# Shaping a nanobody against a Bacillales beta-lactamase-related domain-containing protein

Target sequence, possibly one domain of the protein: MATCSTWMYKGISPSVFRALQQVGRRQGFAIPNTASGKFTISVVSMNVGFQYAWDTNAQTLLLQCDNKPMLLGCGTIKSFADKIIAESGGKPG

Starting nanobody (VHH): EVQLLESGGGEVQPGGSLRLSCAASGFTLSDYIMSWYRQAPGKQREWVSTIFDRGMTAYAESVKGRFTISRDNAKNTLYLQMSSLRAEDTAVYYCATISRNSTSWGSASGVQYWGQGTLVTVKP

Here is the predicted structure of the unmutated complex.
């Protein structure tokens, strides 16, 4: 199973977290309504799995891709995640 | 009775490496969120690293790329592998459990149990 480093994002207020969940619904995946959990994104027949832990007091979100196709690079996934976080109001750490 | 017993501290030259261990008893370490903290003389206790019950890891920015948190479930032991050590890493290092009810894994206020600490000294 291929994994990436854990990435930290800041400025993840309740409204930003809800915006991330809304992005998920538009893209066809569900981010659980919990401070930590897992979700999977399906892209062109490829599954990309994530774990997350949200520290609601510090407003930080940890994100780790823990399942990916071998040919899909961690840098590519991180760039996409950074963009979605920034568009939802968060900051890359 | 819950106990956390740190070991592996000592003196090291800048650029050197140490591996800290934290033997846990009275609970199953892999069921908990576990952290390392450190306290330099005259400073507040500072978060260093966390390993979550499912294995995700997080690091303070000051130690990213130099420190690695890990655990050995068979030995019920938490580790901190430290490399590229610097003078500012000099501190007493503490093993900690995070309360199961806490939503704050990077703050000392979320800690349920602390170890007694092990001293790491990086010579100037």
């Amino acid at each position: 199973m291929a994994t990436c480093s854990t990435w930290m994002y800041k400025g993840i207020s309740p409204s930003v977290f809800r915006a991330l969940q809304q992005v998920g619904r538009r893209q066809g995946f569900a981010i659980p309504n919990t401070a930590s959990g897992k979700f999977t994104i399906s892209v062109v027949s490829m599954n990309v799995g994530f774990q997350y832990a949200w520290d609601t007091n510090a407003q930080t979100l940890l994100l780790q891709c823990d399942n990916k196709p071998m040919l899909l690079g961690c840098g590519t996934i991180k760039s996409f995640a950074d963009k979605i976080i920034a568009e939802s109001g968060g900051k890359p750490g | 009775e819950v106990q956390l017993l740190e070991s592996g501290g000592g003196e090291v030259q800048p650029g050197g490496s140490l591996r800290l261990s934290c033997a846990a008893s009275g609970f199953t370490l892999s069921d908990y969120i576990m952290s390392w903290y450190r306290q330099a003389p005259g400073k507040q206790r500072e978060w260093v690293s966390t390993i979550f019950d499912r294995g995700m890891t997080a690091y303070a920015e000051s130690v990213k790329g130099r420190f690695t948190i890990s655990r050995d479930n068979a030995k019920n032991t938490l580790y901190l592998q430290m490399s590229s050590l610097r003078a500012e890493d000099t501190a007493v290092y503490y093993c900690a459990t995070i309360s199961r009810n806490s939503t704050s894994w990077g703050s000392a206020s979320g800690v349920q149990y602390w170890g007694q600490g092990t001293l790491v000294t990086v010579k100037p």

The site lay on target strands bearing Gln51 to Asp55 and Leu62 to Gln64, plus nearby loops, and the nanobody met it with CDR2 and CDR3. Numbering is sequential along each chain rather than by an antibody scheme. All structures and changes in binding below were predicted, not measured. Each design was compared with its parent, the best design up to that point.

## Design 1: T103R

Binder Thr103, in CDR3, hydrogen-bonded to target Thr56. With T103R, predicted binding held, and the parent was kept. Arginine bonded to Thr56 backbone to backbone, which may explain why the side chain mattered little.

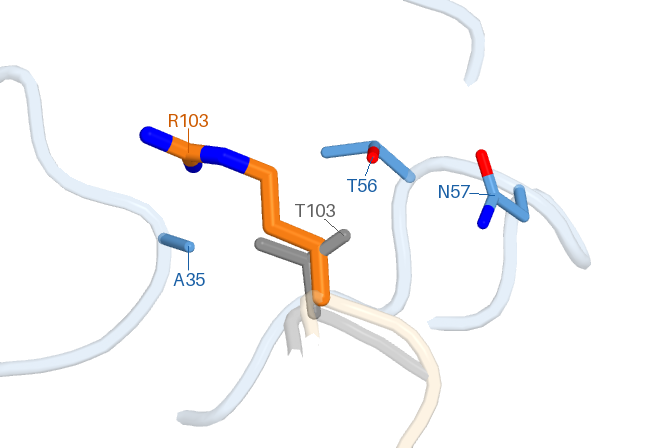
T103R beside target Ala35, Thr56 and Asn57, with the old side chain gray, the new one orange and target residues blue. Throughout, dashed lines are the polar contacts of just the one model drawn; the discussion ignores those that don't recur across predictions.

## Design 2: R54L and G106M

Binder Arg54, in CDR2, rested against target Gln51, while Gly106 in CDR3 only grazed target Asp55. With R54L and G106M, computed affinity increased, making this the new parent.

Leu54 touched target Lys38 and made a backbone hydrogen bond to Gln51. Met106 made one to target Asp55 and lay across Asp55, Ala58 and Thr60. Covering surface that glycine could not reach plausibly helped, though neither substitution was tested alone.

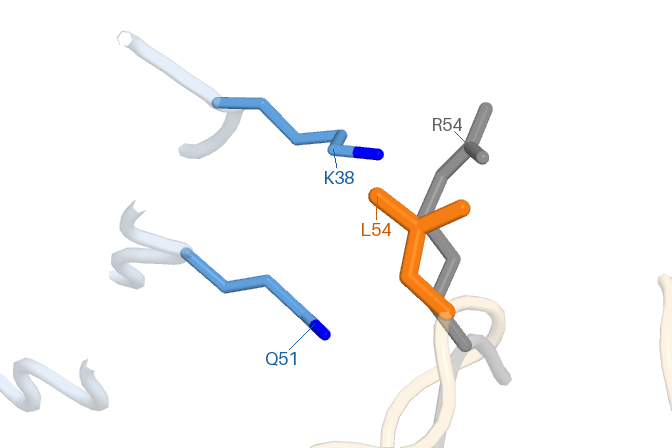
R54L beside target Lys38 and Gln51.

## Design 3: F52T and L54R

F52T shrank a CDR2 residue lying on target Ala53 and Leu62, and L54R restored arginine where leucine touched target Lys38. The variant was modelled as an improved binder and became the parent.

Thr52 hardly reached the target. Arg54 kept the backbone bond and lay against both Lys38 and Gln51, despite the lysine's like charge. The phenylalanine was apparently dispensable, but the gain cannot be assigned to either change.

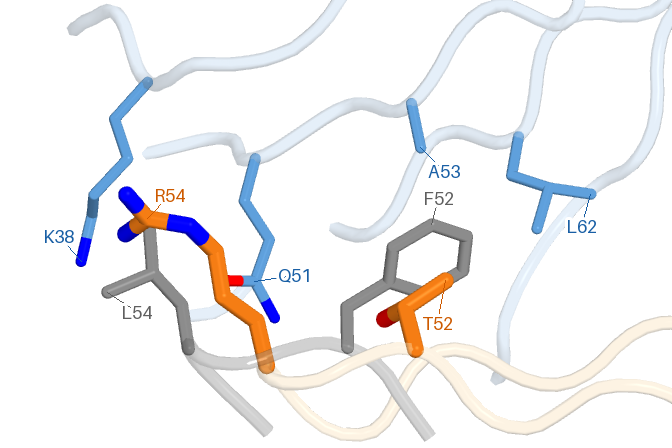
F52T and L54R with target Lys38, Gln51, Ala53 and Leu62.

## Design 4: M56H and M106R

Binder Met56 nestled among target Thr6, Gln51 to Ala53 and Leu62 to Gln64, and Met106 covered target Asp55, Ala58 and Thr60. Predicted binding with M56H and M106R worsened sharply. No reliable pose emerged, so it is only an inference that these patches prefer nonpolar side chains.

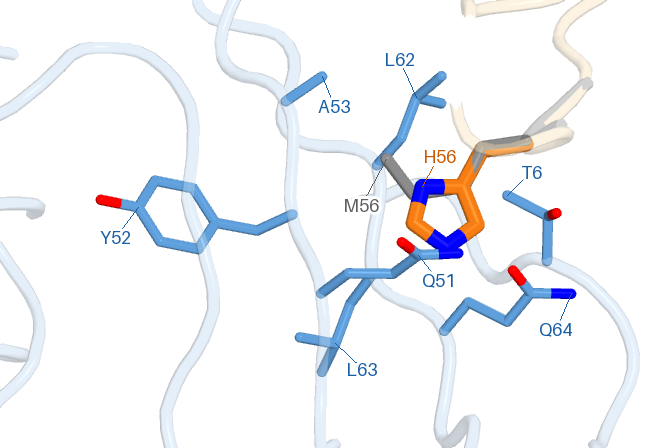
M56H, laid onto the parent's pose, amid target Thr6, Gln51, Tyr52, Ala53, Leu62 and Gln64.

## Design 5: R54H

Binder Arg54 leaned on target Lys38 and Gln51. With R54H, expected affinity decreased. Histidine merely brushed Gln51 and lost the backbone bond, suggesting that arginine's reach outweighed any charge repulsion.

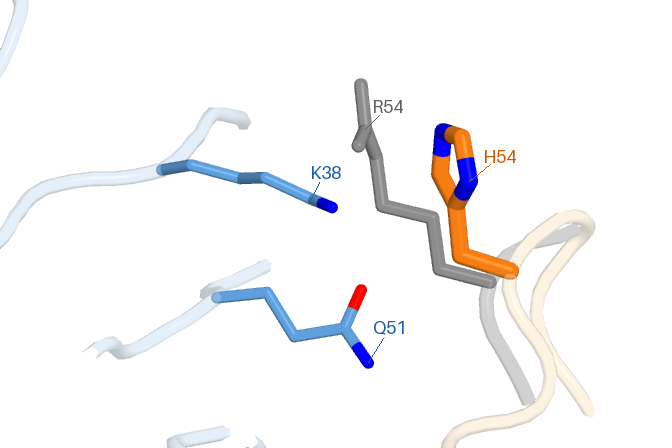
R54H beside target Lys38 and Gln51.

## Design 6: W105Y

Binder Trp105 covered target Ala53, Trp54, Asp55 and Leu62. The W105Y variant was predicted to be a weaker binder. Tyrosine kept those partners and added hydrogen bonds to the target backbone, while binder Met106 traded packing against target Asp55 for Met8. The extra bonds probably could not replace the fit of the broader indole ring.

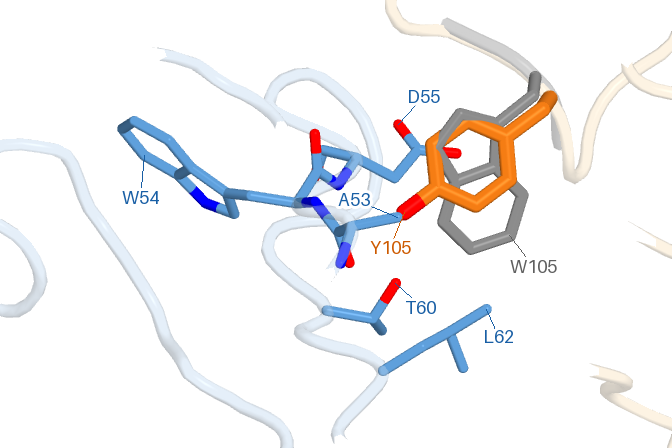
W105Y with target Ala53, Trp54, Asp55, Thr60 and Leu62.

## Design 7: A58F

Binder Ala58, in CDR2, sat against target Leu62. Modelled binding with A58F became far worse, and the nanobody could not be placed with confidence. A phenyl ring likely had no room where a methyl group fitted.

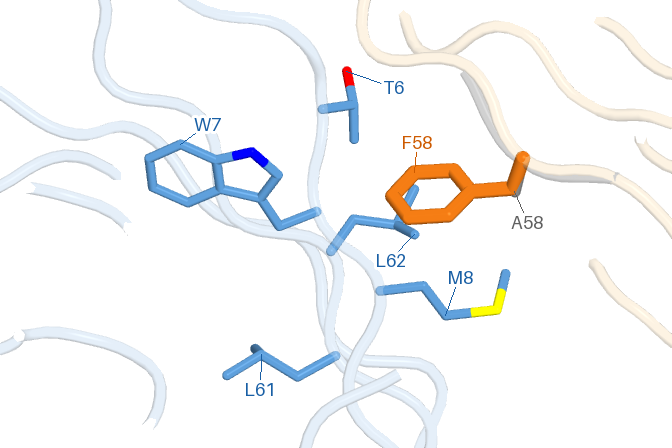
A58F, laid onto the parent's pose, near target Thr6, Trp7, Met8, Leu61 and Leu62.

## Design 8: G110S

Binder Gly110, in CDR3, had no lasting contact with the target. With G110S, predicted affinity rose, and the substitution was carried forward. Serine made no steady contact either, so contacts do not explain the gain. Replacing glycine may have stiffened the loop.

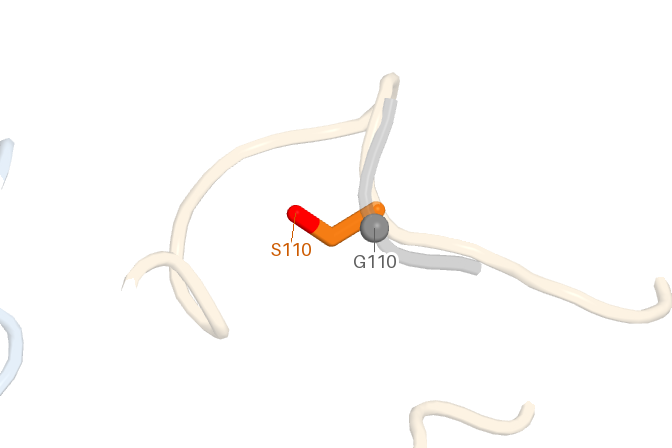
G110S, with no target residue close enough to draw.

## Design 9: W105Y

In the Ser110 parent, binder Trp105 still spanned target Ala53 to Asp55 and Leu62. Here W105Y was computed to give a badly compromised binder. Tyrosine hydrogen-bonded to target Ala53 and Thr60 but left Trp54. Binder Thr103 also lost a bond to target Thr56, and Met106 its packing against Asp55, so tryptophan may help seat its neighbours.

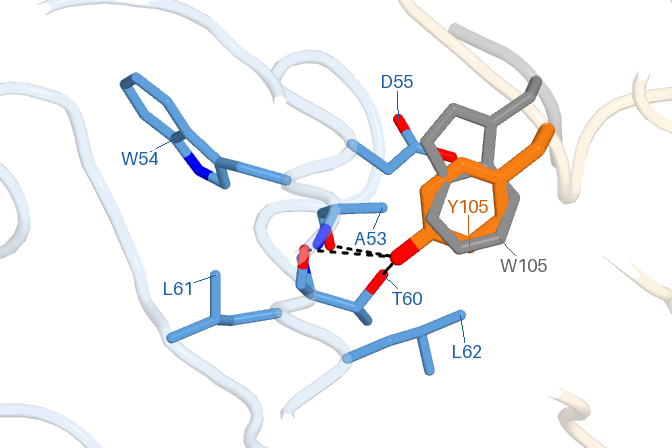
W105Y among target Ala53 to Asp55 and Thr60 to Leu62.

## Design 10: R54G and T103G

Binder Arg54 touched target Gly37, Lys38 and Gln51, and Thr103 bonded to target Thr56. With R54G and T103G, expected affinity fell. Each glycine kept a backbone bond, but arginine's packing and a bond to Thr56 disappeared. Lost contact or looser loops could be responsible.

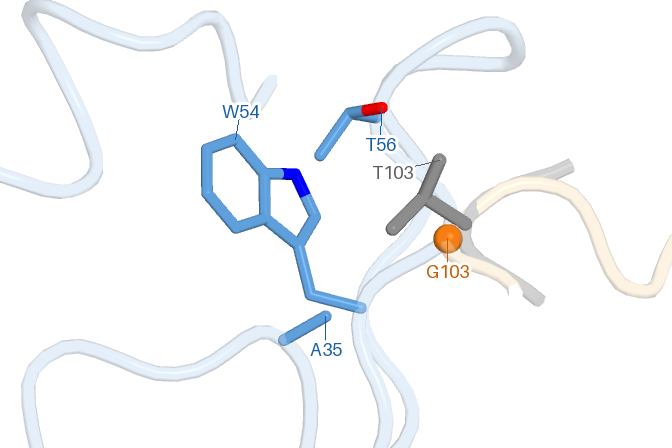
T103G beside target Ala35, Trp54 and Thr56.

## Design 11: S104Q and W105Y

Binder Ser104 skimmed target Asp55 and Asn57, next to Trp105 on its patch around Ala53. Predicted binding with S104Q and W105Y worsened. Glutamine made fuller contact with Asp55 and Asn57, but tyrosine again missed target Trp54, and binder Thr103 lost its bonds to target Thr56. This resembled W105Y alone, leaving glutamine's effect uncertain.

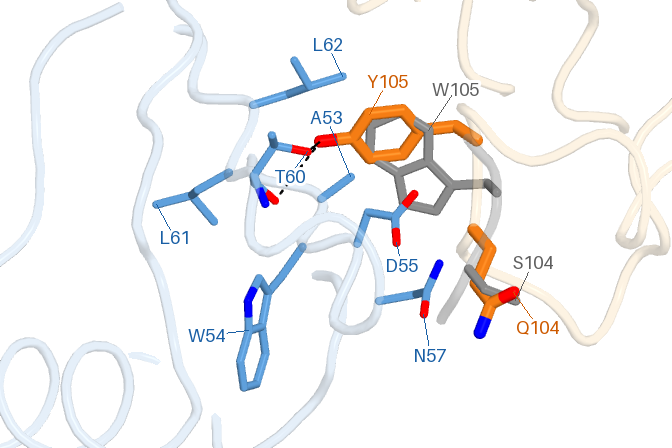
S104Q and W105Y with target Ala53, Trp54, Asp55, Asn57, Thr60 and Leu62.

## Design 12: L29F and M106L

Binder Leu29, in CDR1, made no consistent target contact, while Met106 lay over target Asp55, Ala58 and Thr60. The L29F and M106L variant was modelled as a poorer binder. Phe29 stayed off the target and Leu106 kept methionine's partners, although binder Arg54 lost its packing against target Gln51. The contacts offer little explanation.

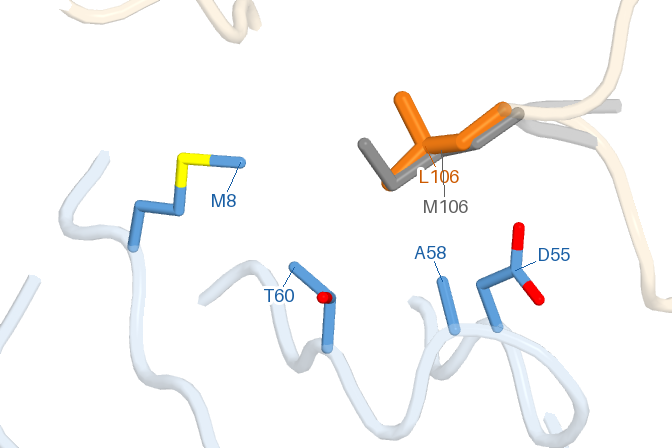
M106L with target Met8, Asp55, Ala58 and Thr60.

## Design 13: A58V and W105L

Binder Ala58 and Trp105 both touched target Leu62, with the tryptophan also covering Ala53 to Asp55. Computed binding with A58V and W105L worsened greatly, leaving no dependable pose. Valine may have crowded one spot while leucine underfilled the other.

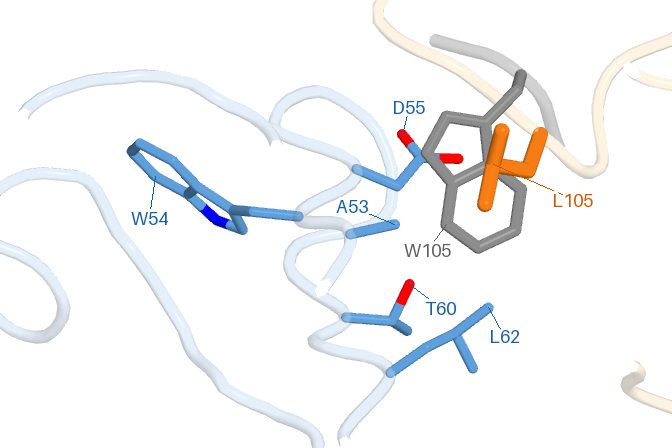
W105L with target Ala53, Trp54, Asp55, Thr60 and Leu62.

## Design 14: R54F and A58V

Binder Arg54 ran along target Gly37, Lys38 and Gln51, and binder Ala58 abutted target Leu62. With R54F and A58V, predicted affinity dropped steeply, again without a trustworthy pose. Crowding at position 58 would fit the earlier results, but valine was never tested alone.

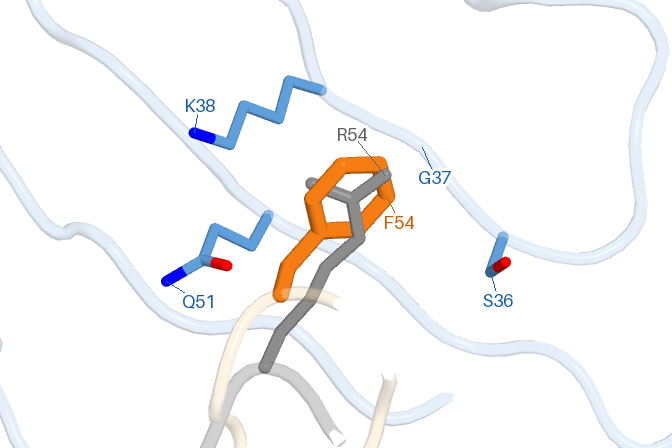
R54F near target Ser36, Gly37, Lys38 and Gln51.

## Design 15: Y59D and T103Y

Binder Tyr59 lightly touched target Met8, and Thr103 bonded to target Thr56. The Y59D and T103Y variant was predicted to be a much weaker binder.

Asp59 remained marginal, while Tyr103 kept the backbone pairing and reached target Ala35. Binder Arg54 and Thr57 lost their backbone bonds to target Gln51 and Thr6, respectively, hinting that CDR2 had been unsettled.

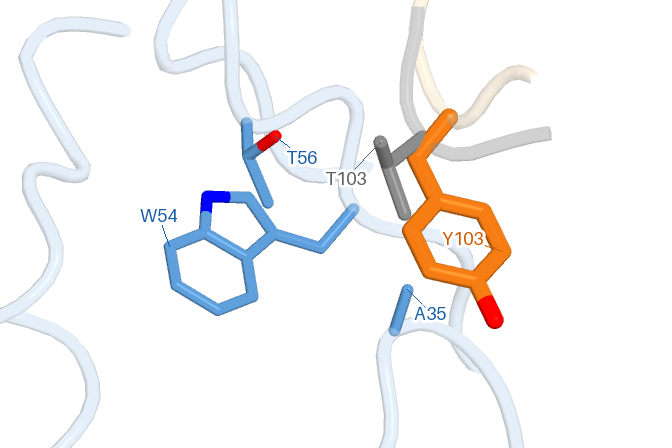
T103Y beside target Ala35, Trp54 and Thr56.

## Design 16: S104N and M106K

Binder Ser104 grazed target Asp55 and Asn57, and Met106 covered target Asp55, Ala58 and Thr60. Modelled binding with S104N and M106K worsened severely.

Asn104 bonded to target Thr56, while binder Thr103 lost its own bonds there. Lys106 gave up Thr60 and showed no salt bridge to Asp55. The new polar contacts seem to have displaced better ones.

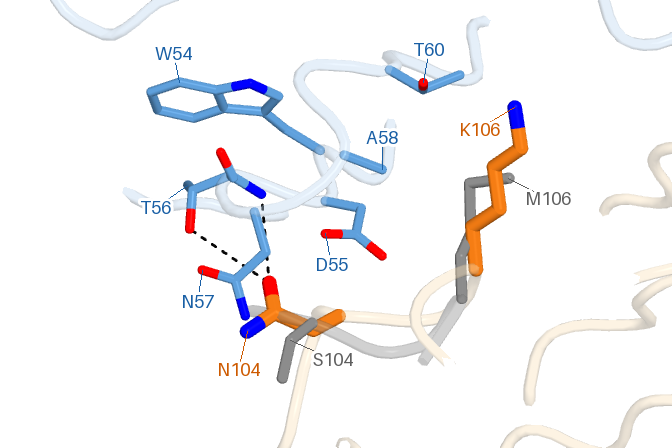
S104N and M106K with target Trp54 to Ala58 and Thr60.

## Design 17: M56L and M106G

Binder Met56 bridged the target strands around Tyr52 and Leu62, and Met106 stretched from target Asp55 to Thr60. With M56L and M106G, expected affinity fell a long way. Leucine kept the same partners, but glycine retained only the backbone bond, and binder Arg54, Thr103 and Trp105 each lost a contact. Removing the Met106 side chain is a plausible cause, though leucine's branched shape may also have hurt.

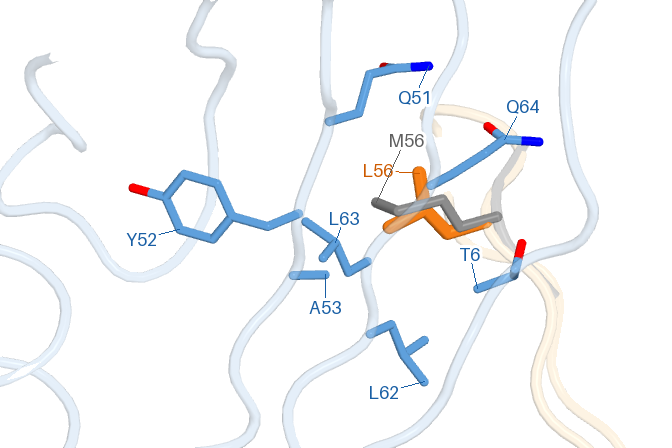
M56L amid target Thr6, Gln51 to Ala53 and Leu62 to Gln64.

## Design 18: M56H and A58W

Binder Met56 and Ala58 shared target Leu62, with the methionine also reaching Thr6 and the Gln51 strand. The M56H and A58W variant was computed to be a far poorer binder, with no convincing pose. Added polarity at 56 and bulk at 58 could each have contributed.

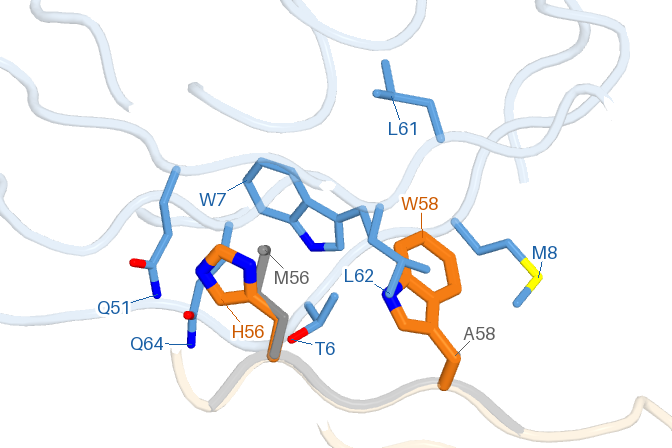
M56H and A58W, laid onto the parent's pose, near target Thr6, Trp7, Met8, Gln51, Leu62 and Gln64.

## What this target wants

The best overall was design 8, carrying F52T, G106M and G110S. It had a confidently modelled interface and was predicted to bind far better than the start.

Final sequence: EVQLLESGGGEVQPGGSLRLSCAASGFTLSDYIMSWYRQAPGKQREWVSTITDRGMTAYAESVKGRFTISRDNAKNTLYLQMSSLRAEDTAVYYCATISRNSTSWMSASSVQYWGQGTLVTVKP

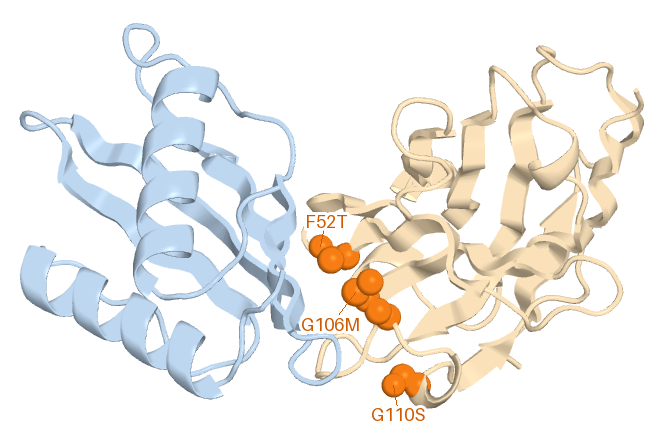
The final complex, with the target pale blue, the binder pale orange and side chains that differ from the start as orange spheres.

In CDR2, the predictions favor a long side chain at 54, such as arginine along target Lys38 and Gln51, a flexible nonpolar Met56 across the strands, and a small Ala58 against target Leu62. In CDR3, they favor the broad ring of Trp105 over target Ala53 to Asp55 and Leu62, with Met106 reaching target Ala58 and Thr60. Backbone hydrogen bonds involving binder positions 54, 57, 103, 105 and 106 tie both loops down. Position 103 tolerated arginine, and serine was preferred to glycine at 110 despite making no steady contact.

The predictions argue against bulk at binder position 58, histidine at 54 and tyrosine at 105, even when it adds hydrogen bonds. They also disfavor replacing Met56 or Met106, although that evidence comes entirely from paired substitutions.